# Fitting a nanobody to a NIPSNAP family protein

The surface this nanobody covers combines helices, strands and loops, with charged side chains scattered among nonpolar ones. It belongs to a NIPSNAP family protein from Chloroflexota. Nothing here is measured: every structure and outcome is a prediction.

Target sequence: MIYEMRTYETMPGKLQKLNDRFEHVTLGYFDKYNIRTVGFWTEDVGTNNRLVYLLEFDNLAQRDEAWAKFRADEDRIKAFDESEKDGPLVAKIYNTILKPTSYSQLK

Starting nanobody: QVQLVESGGGVVQPGRSLRLSCAASGFTLSKYWTGWYRQAPGKQRELVASITRVTGSINYADSVKGRFTISRDNSKNTMYLQMNSLKPEDTAVYYCATLDHDDDTAEWYWGQGTQVTVSS

Predicted complex (target, then binder):
């Protein structure tokens, strides 16, 4: 397994709307395209404008195919455009592809 | 290289009009989310008007609805903000902005800003 850690830094005041979009829109499309979720977190100590989440893929090929299909879905695009009628939600995205260590509980 | 250059700012009396222009180079405006932000002294930058990337939907802040019109001329790769019935509260530096991509990376581009002053 490989993992992808994504950190979204939001535009000012947009974290709640980003969480709402994940819960009500994004997760449905993740299920549709086999983008498997491990967990979602906000920072209890740290900043108040970040969402961190962890995804699981079989390999890079599966990851790339899944994201390509997700990005191309016209209904998802329309829903995301609607969610951003008062401006984009995200200021910056950090992503890291991770390989488990031998002692990791997720392998 | 991506570049956004605003023009058309100035000093005007309340009730008058101004038209701002944002000329883009190094990319095609119509392929990106595009918008106008403004920042008044001592306040946070706020979205004034926008055009979404795929649907082309146009949105306005409540404070400018009915007075401001955003438009885009794709043949000139230029975005406009027509500002009618200007009020002292519209005094700010106005910035054009684009966002490249919304689902894998986020790359913001900003112009230098143009000052709009509505004198009381």

Numbering runs sequentially along each chain, without an antibody scheme. Every mutation is in the nanobody, and each design is compared with the baseline, the best design so far.

## 1. What does tyrosine in place of Asp104 do?

It is predicted to be helpful, and this design becomes the baseline. In the CDR3 loop, aspartate forms salt bridges with target Arg6, Arg63 and Arg71 but sits near the like-charged Glu4. Tyrosine hydrogen-bonds to Glu4, Arg63 and Asn95 and rests against Arg6, Trp67 and Arg71, probably filling the site better.

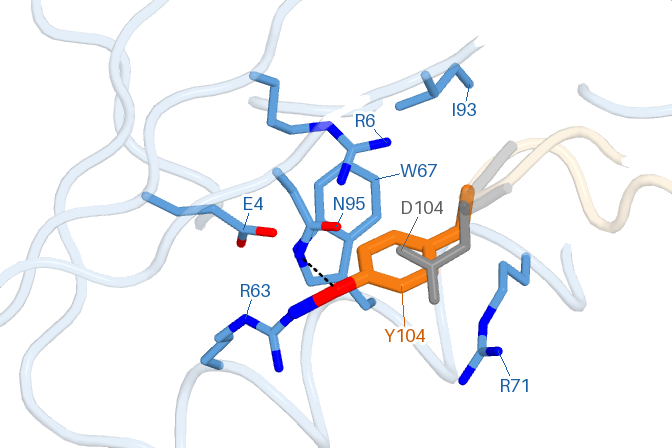
Tyrosine (orange) in place of Asp104 (gray), among target residues (blue) including Glu4, Arg63 and Trp67. In every panel, a dashed line is a polar contact in that particular model; only those that persist from model to model count as bonds in the text.

## 2. How does threonine in place of Asp102 fare?

This CDR3 mutation is predicted to be very harmful. Aspartate lies against target Arg71 and pairs with its charge, which threonine cannot do. That loss may matter, but the mutant has no reliable modelled placement to inspect.

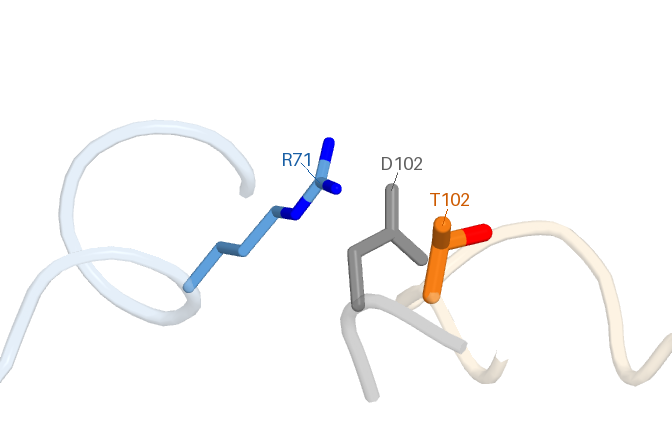
Threonine in place of Asp102, beside target Arg71.

## 3. What about phenylalanine in place of Trp33?

The mutation is predicted to be harmless, leaving the baseline unchanged. Both rings at this CDR1 position touch target Pro88, and phenylalanine also meets Gly87, so the smaller aromatic seems sufficient.

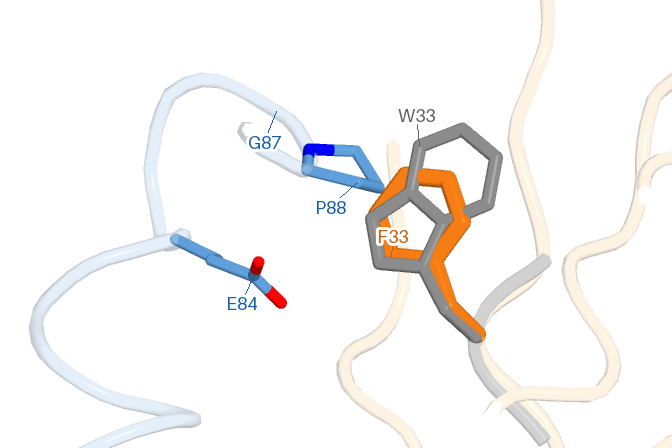
Phenylalanine in place of Trp33, near target Gly87 and Pro88.

## 4. What follows from serine in place of Trp108?

Serine is predicted to be severely harmful. The CDR3 tryptophan covers target Met11, Pro88 and Ala91 and hydrogen-bonds to the backbone of Val90 and Ala91. Serine is presumably too small to cover this nonpolar patch, though its complex is too uncertain to interpret.

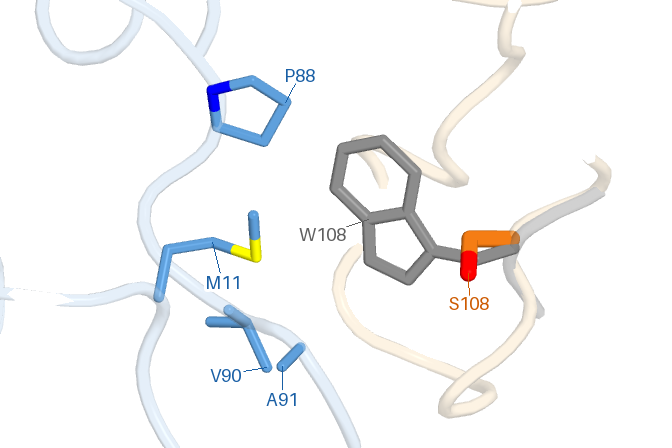
Serine in place of Trp108, overlaid on the baseline pose near target Met11, Pro88, Val90 and Ala91.

## 5. What happens with glycine in place of Asp103?

Predicted to be helpful, this CDR3 mutation joins the baseline. Aspartate has a salt bridge to target Arg76 and leans on Phe80, while glycine only grazes them. However, binder Asp102 gains a backbone hydrogen bond with Arg76, and framework Tyr37 reaches target Met11. Glycine's flexibility may let the loop settle better.

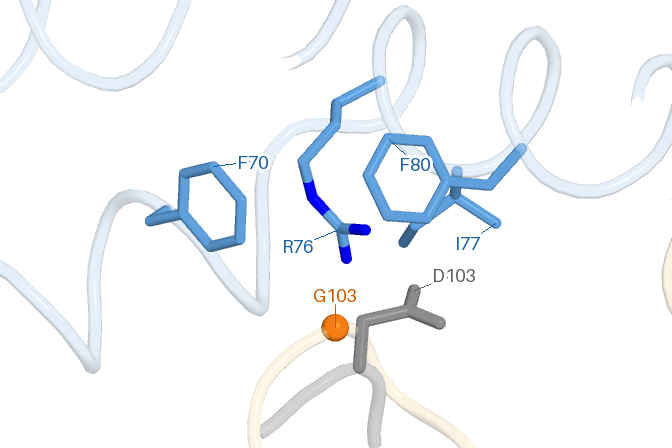
Glycine in place of Asp103, near target Phe70, Arg76 and Phe80.

## 6. And glycine in place of Tyr104?

Here glycine is predicted to be very harmful. The backbone hydrogen bond to target Arg6 survives, but all of tyrosine's packing and side-chain hydrogen bonds vanish. Unlike its neighbour, this position appears to need a side chain.

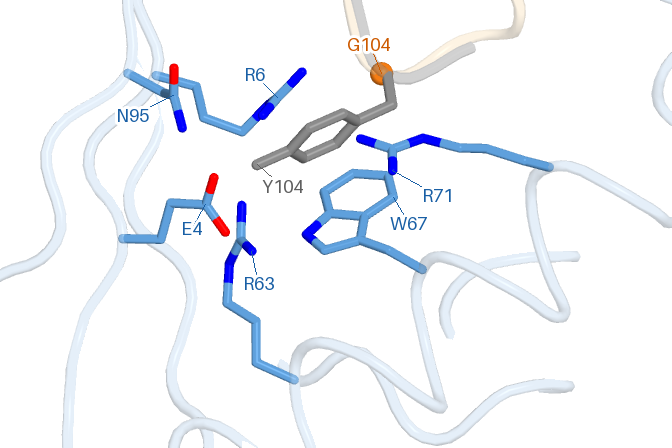
Glycine in place of Tyr104, near target Arg6, Trp67 and Arg71.

## 7. What do arginine in place of Thr52 and methionine in place of Trp108 do?

Together they are predicted to be harmless, and neither is kept. In CDR2, arginine trades threonine's hydrogen bond to target Asp81 for salt bridges with Asp81 and Glu82, while binder Thr55 loses its bonds to Asp81. Methionine preserves tryptophan's packing against target Met11, Pro88 and Ala91. Gains and losses may cancel.

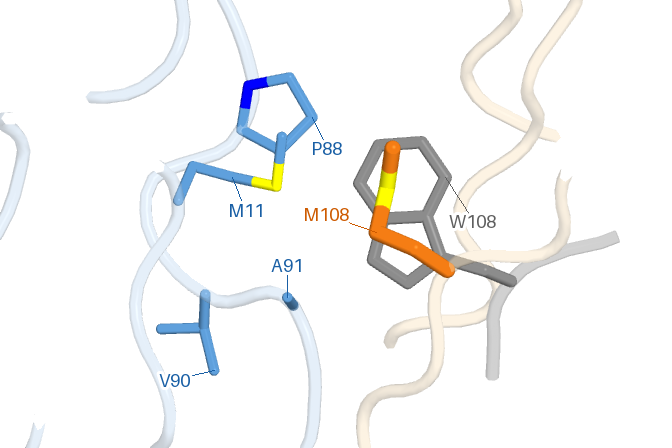
Methionine in place of Trp108, near target Met11, Pro88 and Ala91.

## 8. How does glutamate in place of Tyr104 compare?

It is predicted to be harmless, and tyrosine stays. Glutamate gives up tyrosine's side-chain hydrogen bonds and approaches the like-charged target Glu4, but forms salt bridges with Arg63 and Arg71. Longer than aspartate, it also packs against Trp67 and Arg71, which suggests that reach matters.

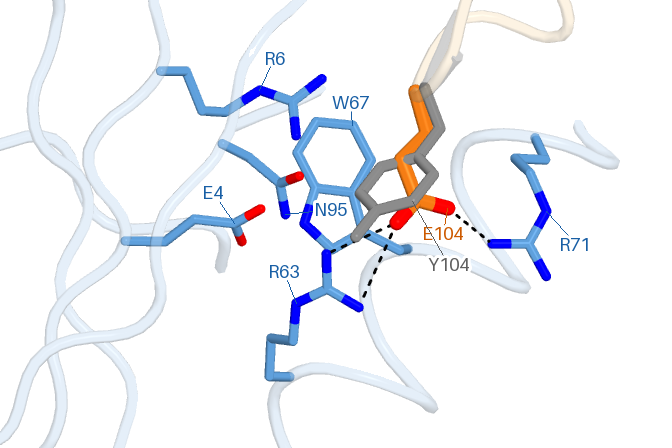
Glutamate in place of Tyr104, near target Glu4, Arg63, Trp67 and Arg71.

## 9. What comes of histidine in place of Ser50 with glutamate in place of Asp102?

The pair is predicted to be very harmful. In CDR2, serine scarcely reaches target Lys85, whereas histidine bonds to the backbone of Glu84 and Lys85. Glutamate moves position 102's salt bridge from target Arg71 to Arg76, and binder Thr52 and Arg53 lose hydrogen bonds to Asp81. Neither mutation can be blamed alone.

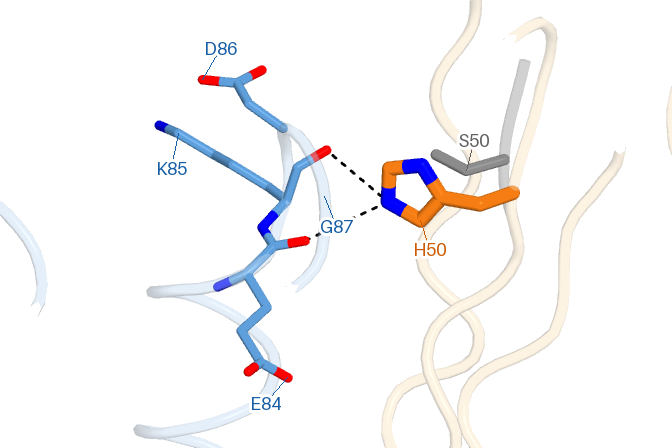
Histidine in place of Ser50, near target Glu84, Lys85 and Asp86.

## 10. What does threonine in place of Asp102 do now that Gly103 is present?

It is again predicted to be harmful, though less severely. Threonine touches target Arg71 and keeps the backbone hydrogen bond to Arg76, leaving the lost salt bridge with Arg71 as the likely cost.

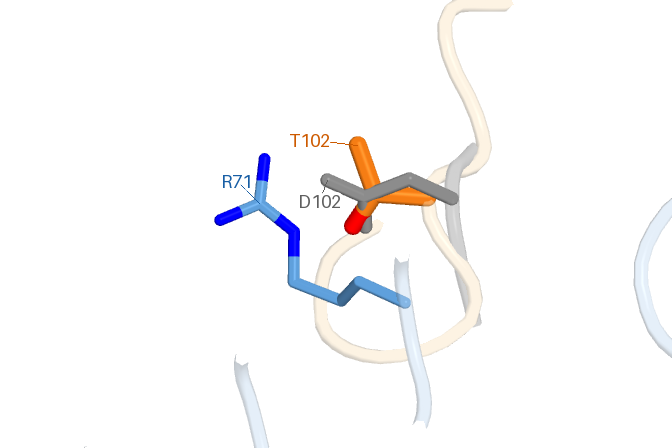
Threonine in place of Asp102, with target Arg71.

## 11. What is the effect of glycine in place of Ala106?

This small CDR3 mutation is predicted to be very harmful. Alanine's methyl group sits against target Ile93, which glycine only brushes, and binder Tyr37, Thr52 and Val54 also lose contacts. Reduced packing and a looser backbone could both contribute.

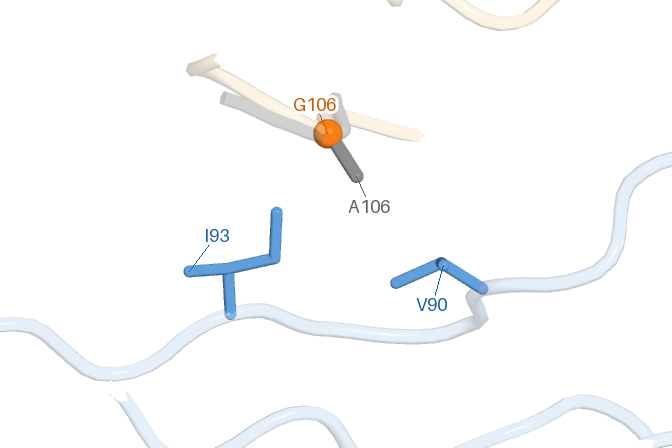
Glycine in place of Ala106, near target Val90 and Ile93.

## 12. How about glutamate in place of Gly103 with lysine in place of Tyr104?

The combination is predicted to be severely harmful. Glutamate adds a salt bridge to target Arg76 and packing against Phe70 and Phe80, but lysine hardly engages tyrosine's site. Its positive charge may suit the target's arginines poorly, although the two effects cannot be separated.

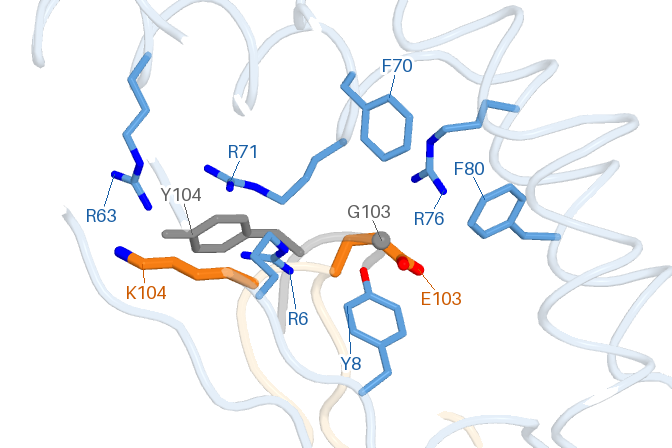
Glutamate in place of Gly103 and lysine in place of Tyr104, near target Arg6, Arg63, Arg71 and Arg76.

## 13. Where does glutamine in place of Arg53 lead?

This CDR2 mutation is predicted to be harmless and is not kept. Arginine's backbone hydrogen bond with target Asp81 fades to a faint contact, so that bond seems dispensable.

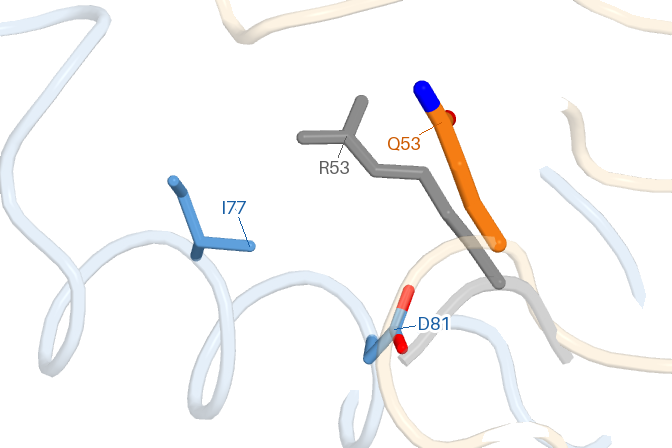
Glutamine in place of Arg53, near target Ile77 and Asp81.

## 14. What do tyrosine in place of Val54 and leucine in place of Ala106 do?

The pair is predicted to be helpful, and both enter the baseline. In CDR2, tyrosine retains valine's contacts with target Asp81 and extends along the helix to Ile77 and Lys78. Leucine keeps alanine's contact with target Ile93 and adds Val90. Broader packing plausibly explains the gain.

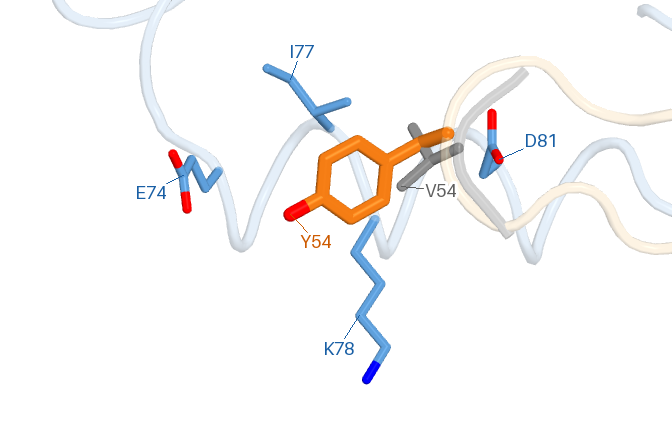
Tyrosine in place of Val54, near target Ile77, Lys78 and Asp81.

## 15. What happens with valine in place of Tyr54 and glutamate in place of Tyr104?

These mutations are predicted to be harmless, and the baseline stands. Valine loses touch with target Ile77 and Lys78, while glutamate again pairs with Arg63 and Arg71. This design differs from design 8 only by Leu106, yet matches a better baseline, suggesting that leucine supplies much of the preceding gain.

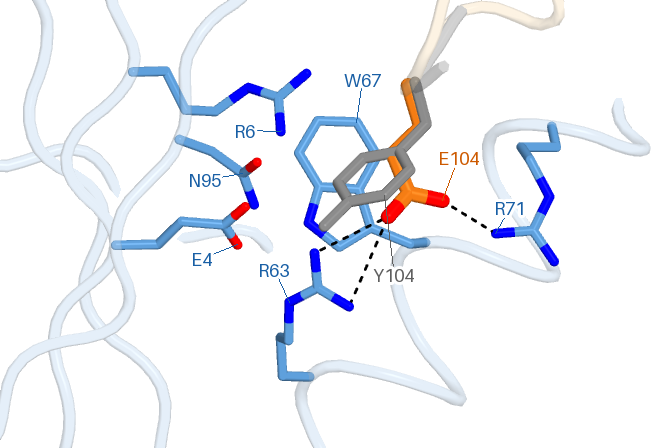
Glutamate in place of Tyr104, beside target Arg63, Trp67 and Arg71.

## 16. How do tyrosine in place of Gly56 and glycine in place of Asn59 fare?

Jointly, these CDR2 mutations are predicted to be harmless, and neither is carried forward. Position 56 only skims target Asp81 with either residue. Glycine drops asparagine's packing and hydrogen bond with target Lys85, apparently at little cost.

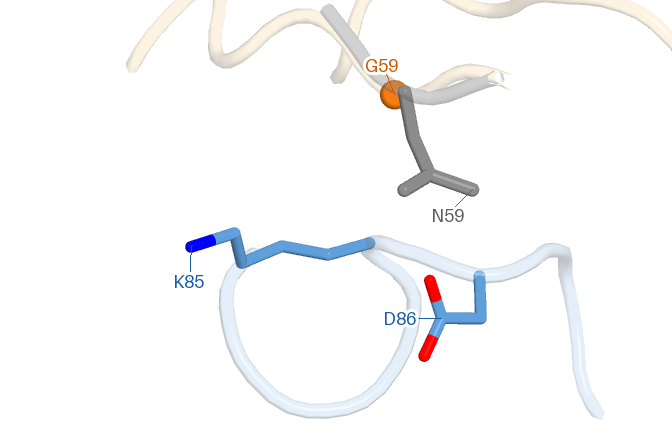
Glycine in place of Asn59, near target Lys85 and Asp86.

## 17. What about phenylalanine in place of Leu106?

Phenylalanine is predicted to be very harmful. It keeps leucine's contacts with target Val90 and Ile93 and adds Tyr8, so the contacts do not explain the result. The rigid ring may simply fit less well.

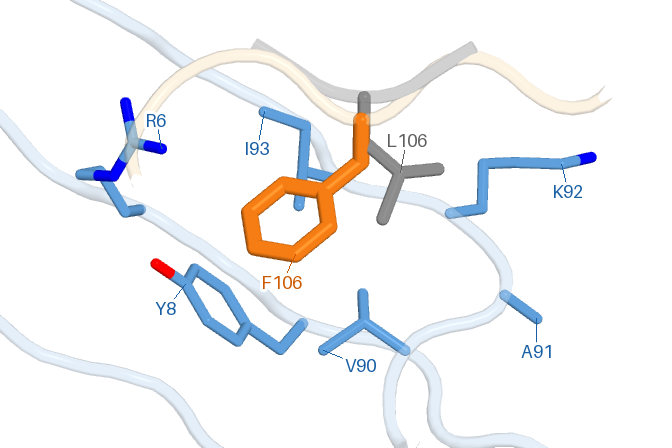
Phenylalanine in place of Leu106, near target Tyr8, Val90 and Ile93.

## What this target wants from a binder

Design 14 is the best overall and is predicted to be far better than the start. It carries Tyr54, Gly103, Tyr104 and Leu106.

Its sequence: QVQLVESGGGVVQPGRSLRLSCAASGFTLSKYWTGWYRQAPGKQRELVASITRYTGSINYADSVKGRFTISRDNSKNTMYLQMNSLKPEDTAVYYCATLDHDGYTLEWYWGQGTQVTVSS

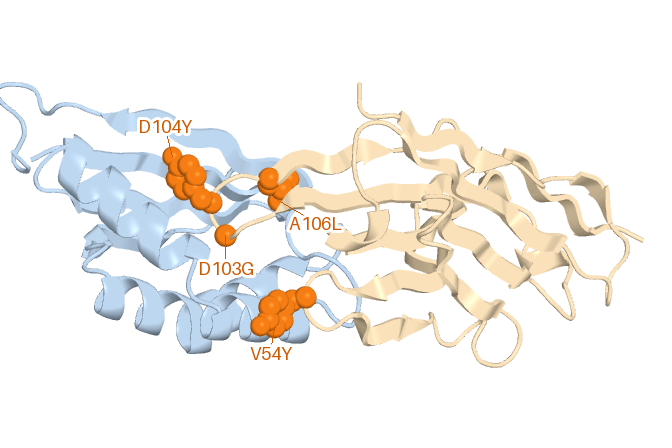
The final complex, with the target pale blue, the nanobody pale orange and its mutated side chains as orange spheres.

The predictions favor an interface carried by CDR3: aspartate at 102 to pair with target Arg71, glycine at 103, and tyrosine or glutamate at 104 to reach target Trp67 while bonding to Arg63. They also favor leucine at 106 against target Val90 and Ile93, and a large nonpolar side chain such as tryptophan at 108 over target Met11 and Pro88. CDR2 adds hydrogen bonds around target Asp81 and tolerates more variation.

The predictions argue against removing the charge at 102, placing glycine at 104 or 106, enlarging 106 to phenylalanine, or shrinking 108 to serine. Lysine at 104, tried only in a pair, is also suspect in a site lined with the target's arginines.